# Side-chain swaps in a minibinder against a Geminicoccus phasin

The starting design is a helical minibinder of 92 residues, and its target is a phasin family protein from Geminicoccus. The prediction gives this binder no reliable placement on the target, so there are no initial contacts to describe. Every structure and outcome here is computed rather than measured.

Target sequence: MDGSNQLLTWWHAWLRLPLTLSAESLRFASRRCTAHADNMAALATCTSVREAAELQSAFTQRMLADYRDEAELLMREASEAVPSSRAA

Starting design: DSEKSKAKILKKLALILEDIVIAVMAAKPKNFEEIKEIVREVQKENGLSEEIIEEVETKTKKAAKDEKDPKSGFVIVLLTLNEVLIEKALKN

The two are predicted to dock like this:
Amino acid sequence: MDGSNQLLTWWHAWLRLPLTLSAESLRFASRRCTAHADNMAALATCTSVREAAELQSAFTQRMLADYRDEAELLMREASEAVPSSRAA
Amino acid sequence: DSEKSKAKILKKLALILEDIVIAVMAAKPKNFEEIKEIVREVQKENGLSEEIIEEVETKTKKAAKDEKDPKSGFVIVLLTLNEVLIEKALKN
């Protein structure tokens, strides 16, 4: 009865994948909000524009890394959810 | 006055960069030219001057000279904007 197992696998991929991606997107948004809060707290303690500029550069590098890591995570989750035999 | 304006822009830099990422993800641009248009619009919406917008575009074009991959071009635009706004803040 491999055909019925294959259909259930595809059904779960079409339902489970959108839910999993949505849940991860919400978690990622929360991490980005926390990063903004941390940056604002650090800027509040700065004593110079140069120190603030350095914090902003670090924030920007963290943002780029976070988006790269998230894109890789989402691609991995999508590839793991798709049945390998006929997904191509 | 001028220092207050530059400090305000520096504080908003993180939000402007995030706005650009969100706008690009929502629009799903097909090529680097569409990304540049989105970035220009977001900069205008956040009150950045035409001088700053033009400088970002000029420096991005130079930095991305032979780059055809939209993802790489997007990263270059973000890093260029960050550099330009930091330079403006440091020059006071």

Each design is built from the template, meaning the best design so far, and compared with it. Swaps are always in the binder, and target residues are identified as such.

1. If we introduce L to F at position 17 in helix 1 and A to V at position 89 in helix 4, we see looser predicted binding. Both swaps enlarge a hydrophobic side chain, but the binder still has no settled position, so contacts cannot explain the decline. The starting design remains the template.

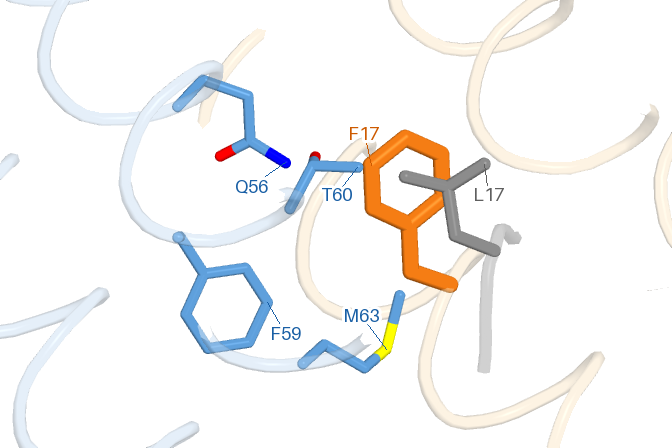
L to F at position 17 near target Q56, F59, T60 and M63, with the old side chain gray, the new one orange and target residues blue. The close-ups each come from a single predicted structure, whose polar contacts are dashed; the text follows the consensus of the predictions, so the two can differ.

2. S to K at position 5, L to F at 15, V to R at 21 and L to A at 85: predicted binding is down against the template. Helix 1 gains two positive charges and an aromatic ring, while helix 4 loses bulk. With placement still uncertain, no single swap can be blamed, and none is kept.

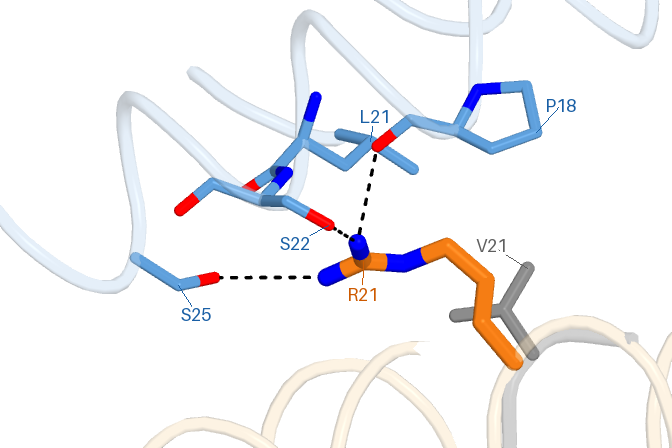
V to R at position 21, with the template overlaid on the new pose near target P18, L21, S22 and S25.

3. After A to S at position 14 and L to M at 78, the binder is predicted to bind about as before. These are mild changes, a hydroxyl added in helix 1 and a more flexible hydrophobic chain in helix 4. No dependable interface appears, and the template stays.

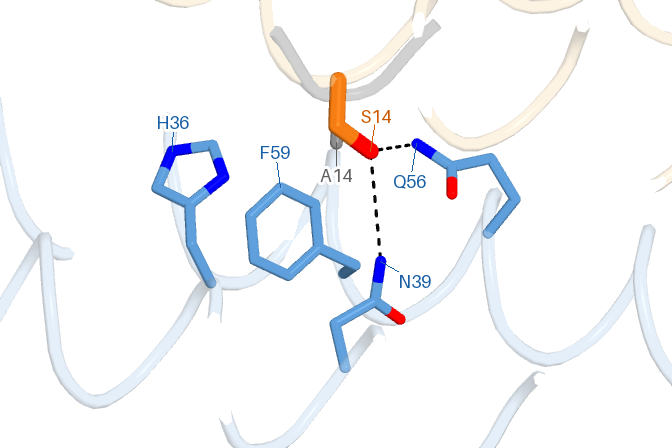
A to S at position 14, beside target H36, N39, Q56 and F59.

4. Carrying L to H at position 15 and L to K at 90, the binder is expected to attach less firmly. Two leucines give way to more polar residues. Lost hydrophobic surface may matter, but there are no trustworthy contacts to check this against. Both swaps are dropped.

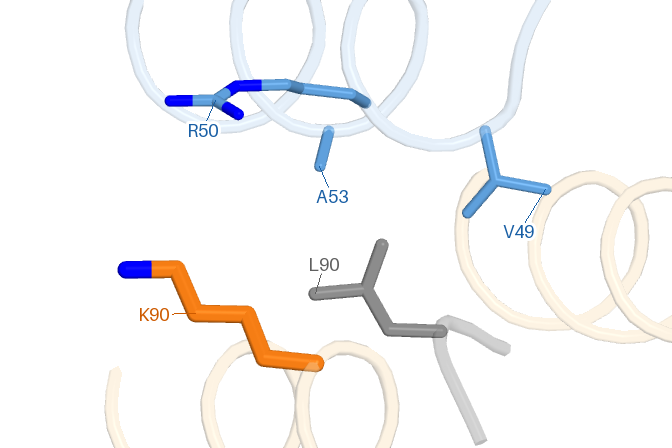
L to K at position 90, beside target V49, R50 and A53.

5. The short version for L to E at position 10, L to D at 17, V to I at 21 and L to Q at 78: worse predicted binding. Three leucines become acidic or polar, and aspartate is also a poor helix former. The pose remains unresolved, leaving the cause open and the template unchanged.

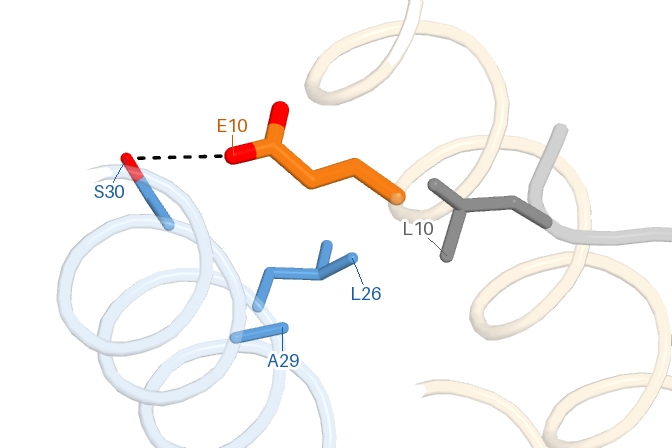
L to E at position 10, with the template overlaid on the new pose near target L26, A29 and S30.

6. If we introduce L to F at position 15 and L to G at 17, predicted binding holds roughly steady. Helix 1 gains a ring and loses a side chain. Since neither this design nor the template docks convincingly, the tie says little about what these positions tolerate. Neither swap carries forward.

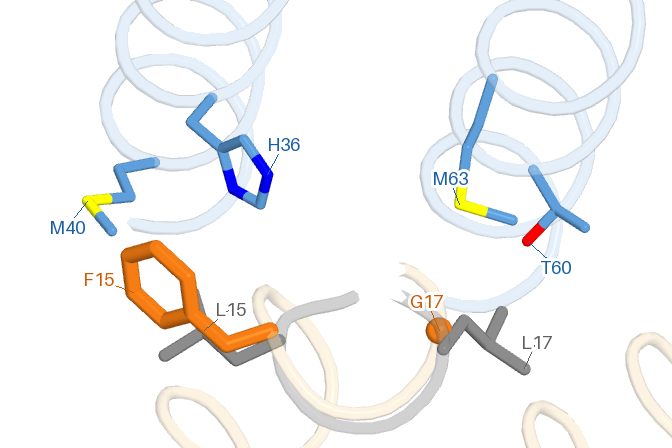
L to F at position 15 and L to G at 17, with target H36, M40, T60 and M63.

7. E to R at position 18, I to F at 22 and L to M at 79: computed binding is down. The swaps reverse a charge and add bulk in helix 1, with a conservative change in helix 4. No reliable contacts show which matters, and the template stands.

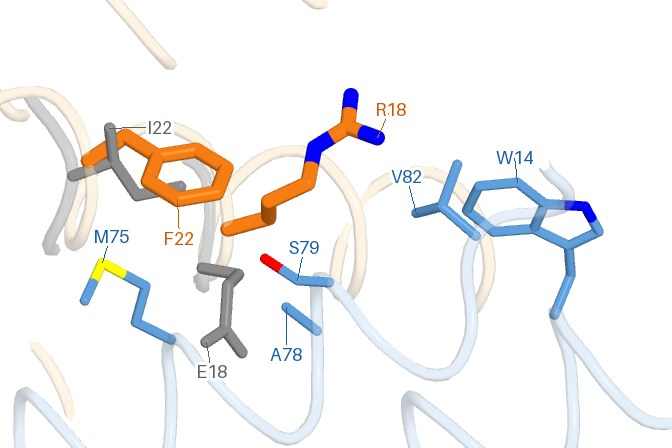
E to R at position 18 and I to F at 22, with the template overlaid on the new pose near target W14, M75, A78, S79 and V82.

8. After L to I at position 13, L to S at 15 and E to R at 18, the binder is predicted to bind more loosely. The charge reversal recurs, now alongside a smaller, polar residue at position 15. Placement is again too uncertain to supply a reason, and the swaps are discarded.

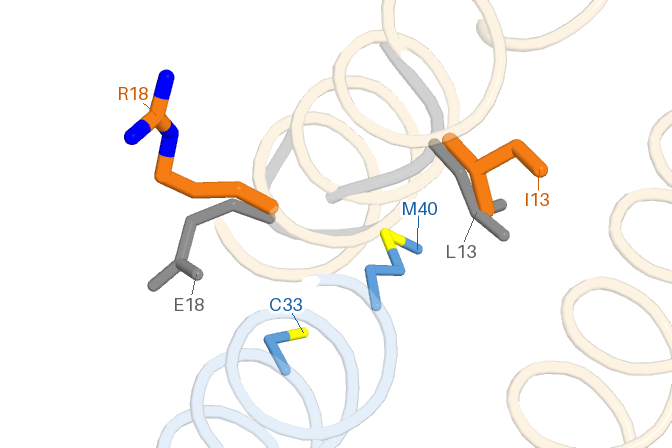
E to R at position 18 and L to I at 13, with the template overlaid on the new pose near target C33 and M40.

9. Carrying K to R at position 12, E to D at 18 and I to V at 86, the binder is predicted to attach less firmly. All charges are preserved, though the side chains at 18 and 86 each lose a carbon. Reach could matter, but without a settled pose that is conjecture. The template is retained.

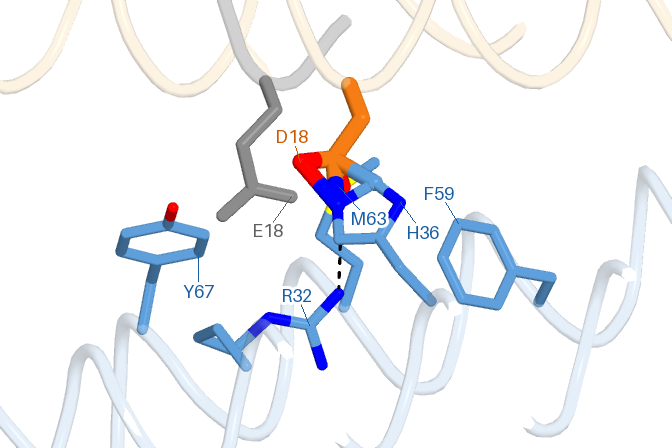
E to D at position 18, among target R32, H36, F59, M63 and Y67.

10. The short version for L to M at position 13, E to Q at 18 and V to I at 21: worse modelled binding. Glutamine keeps the length of glutamate without its charge, and the other two helix 1 positions stay hydrophobic. No credible interface explains the result, and nothing is kept.

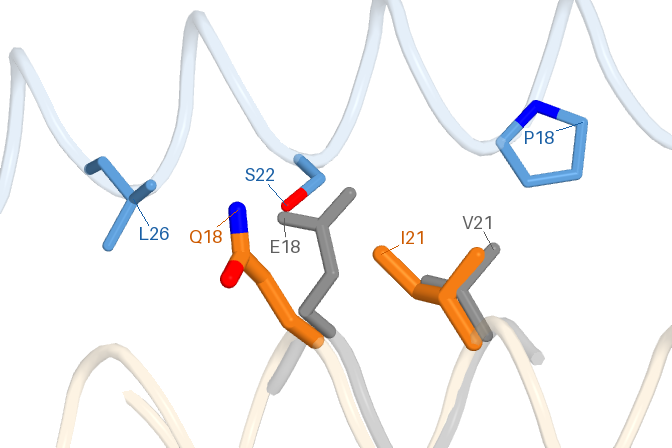
E to Q at position 18 and V to I at 21, with the template overlaid on the new pose near target P18, S22 and L26.

11. If we introduce L to N at position 13, E to Y at 18 and L to Q at 90, the prediction is looser binding. Two leucines become amides and an acid becomes aromatic. The binder again finds no definite site, so the starting design is still the template.

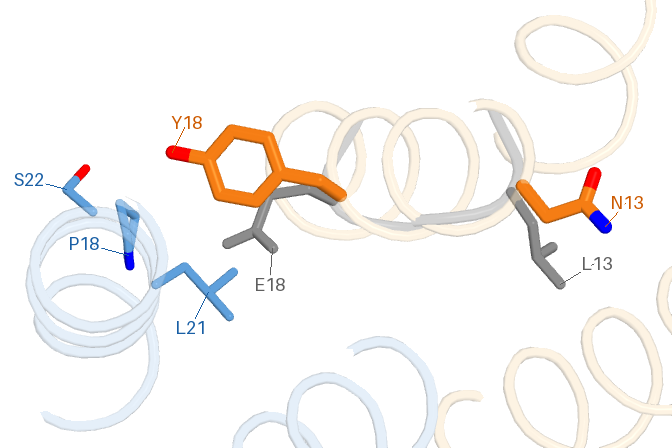
E to Y at position 18 and L to N at 13, with the template overlaid on the new pose near target P18, L21 and S22.

12. L to F at position 15, V to M at 21 and M to F at 25: predicted binding is up, and this becomes the template. Helix 1, previously unplaced, now has a defined seat. Binder F15 rests against target H36 and M40, while binder M21 reaches target M63, L64 and Y67. Binder F25 lies against target Y67, A71 and L74. The larger side chains plausibly cover this mostly hydrophobic surface well enough to hold one pose. F15 brought no gain in the combinations of designs 2 and 6, but none of the three swaps is isolated, so credit goes to the set.

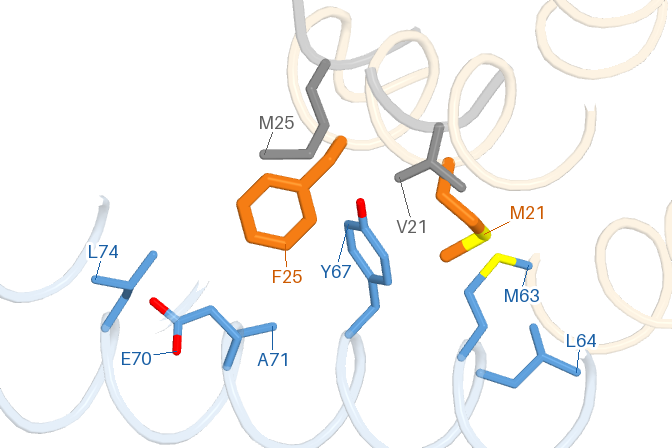
V to M at position 21 and M to F at 25, against target M63, L64, Y67, E70, A71 and L74.

13. After E to V at position 3 and E to Q at 18, the binder is expected to bind far more loosely. The defined pose is lost. In the template, binder E3 only grazes target V49. Binder E18, however, sits among target R32, H36, M63 and Y67, forming a salt bridge with R32 and hydrogen bonds to H36 and Y67. Neutral glutamine cannot make that salt bridge, so it is the likelier cause, although the two swaps are not separated. Design 12 remains the template.

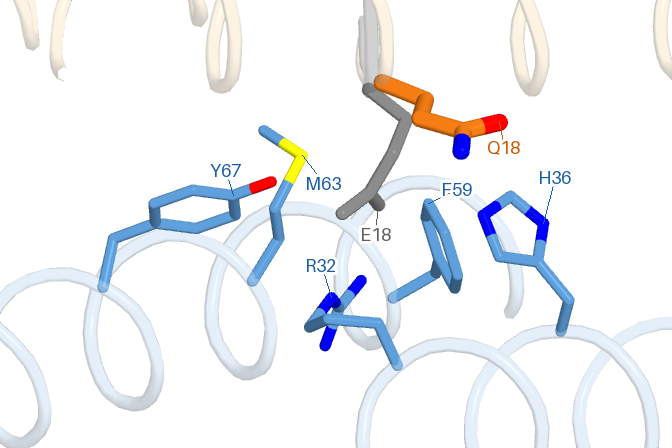
E to Q at position 18, overlaid on the template's pose among target R32, H36, F59, M63 and Y67.

14. Carrying K to L at position 11 and L to A at 85, the binder is expected to attach more firmly. Binder K11 lay against target M40, and leucine keeps that contact while adding target L43. An uncharged side chain probably suits this greasy patch better. Position 85 makes no consistent contact before or after, but nearby in helix 4, binder N82 gains a hydrogen bond to target S57. Either swap could contribute, and both enter the template.

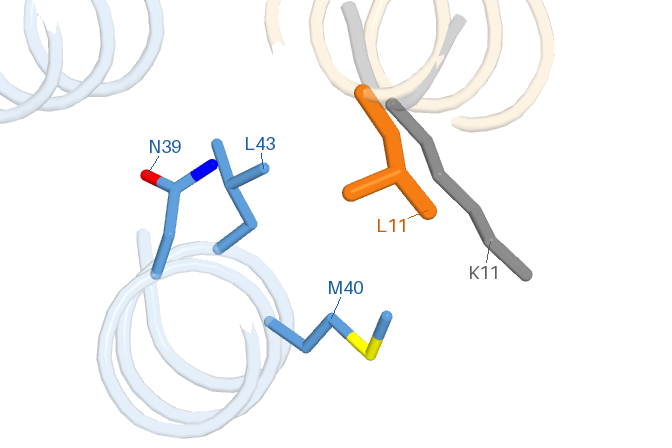
K to L at position 11, beside target N39, M40 and L43.

15. The short version for A to V at position 14, F to M at 15, L to M at 17 and E to R at 18: much worse predicted binding. The binder no longer holds a definite position. In the template, A14 meets target F59, F15 covers target H36 and M40, and L17 leans on target T60 and M63. Valine may crowd the first site, and the methionines may fit the others less well. Arginine at 18 replaces the salt bridge partner of target R32 with a like charge, making it a strong suspect, though all four swaps come together. Design 14 stays as the template.

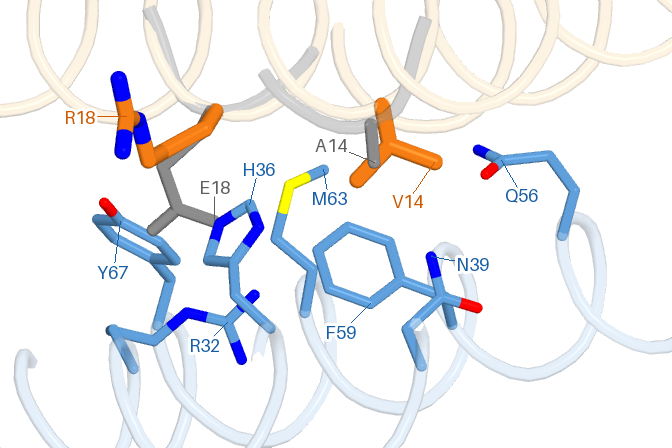
E to R at position 18 and A to V at 14, overlaid on the template's pose near target R32, H36, F59, M63 and Y67.

16. If we introduce A to I at position 7, A to S at 14, I to A at 22 and E to K at 57, we see tighter predicted binding. Binder A7 only brushed target L43, whereas isoleucine nestles against target L43 and A52. Binder S14 keeps the contact with target F59. Position 22 skims target Y67 both before and after, and position 57, in helix 3, has no persistent contact either way. Added hydrophobic packing at position 7 is the most visible explanation, though it is not tested alone. All four swaps are kept.

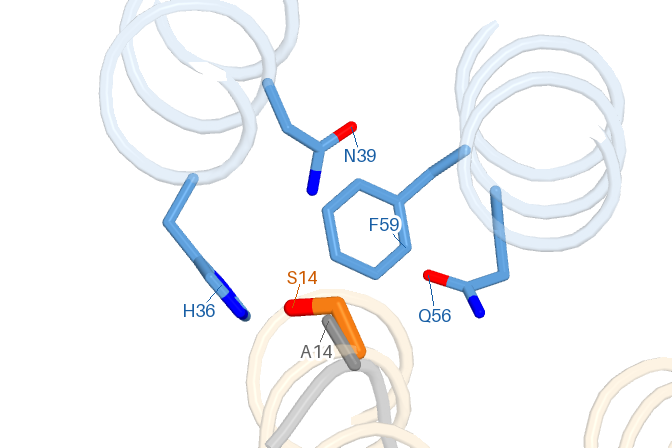
A to S at position 14, with target H36, N39, Q56 and F59 drawn around it.

Design 16 is the best overall, combining the swaps from designs 12, 14 and 16. Its predicted binding is far better than the start's, and its interface is modelled with confidence.

Final design: DSEKSKIKILLKLSFILEDIMAAVFAAKPKNFEEIKEIVREVQKENGLSEEIIEEVKTKTKKAAKDEKDPKSGFVIVLLTLNEVAIEKALKN

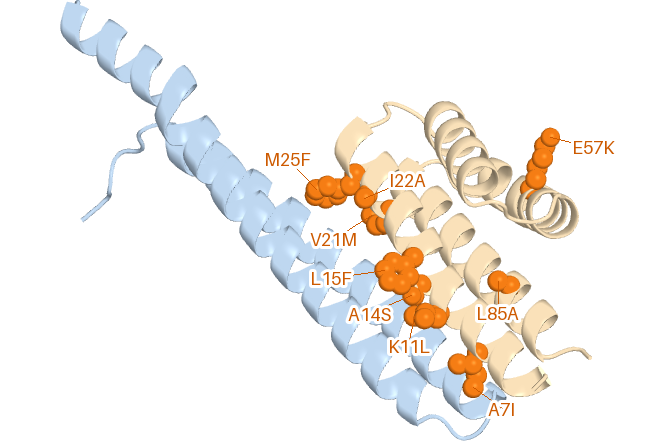
The final complex, with the target pale blue, the binder pale orange and side chains that differ from the start as orange spheres.

For this target, the predictions favor a long, largely hydrophobic helix face with one well-placed acid. At one end of helix 1, aliphatic binder residues I7, L10 and L11 together cover target M40, L43, A52 and A53. In the middle, a small residue at 14, alanine or serine, meets target F59, while binder F15 covers target H36 and M40 and binder L17 meets target T60 and M63. At the far end, large hydrophobic residues, M21 and F25, cover the surface running from target M63 through Y67 to L74.

The favored acid is glutamate at binder position 18, paired with target R32 and hydrogen bonded to target H36 and Y67. Helix 4 supplies a second edge. Its V75 and L79 lie against target L64, I86 against target Q56 and L90 against target V49, while the amide of N82 hydrogen bonds to target Q56, S57 and T60.

The predictions argue most consistently against replacing E18. Every design with arginine, aspartate, glutamine or tyrosine there fares worse, though always alongside other swaps. More tentatively, they favor keeping charge away from target M40 and L43, and avoiding polar replacements for the hydrophobic residues that line the interface.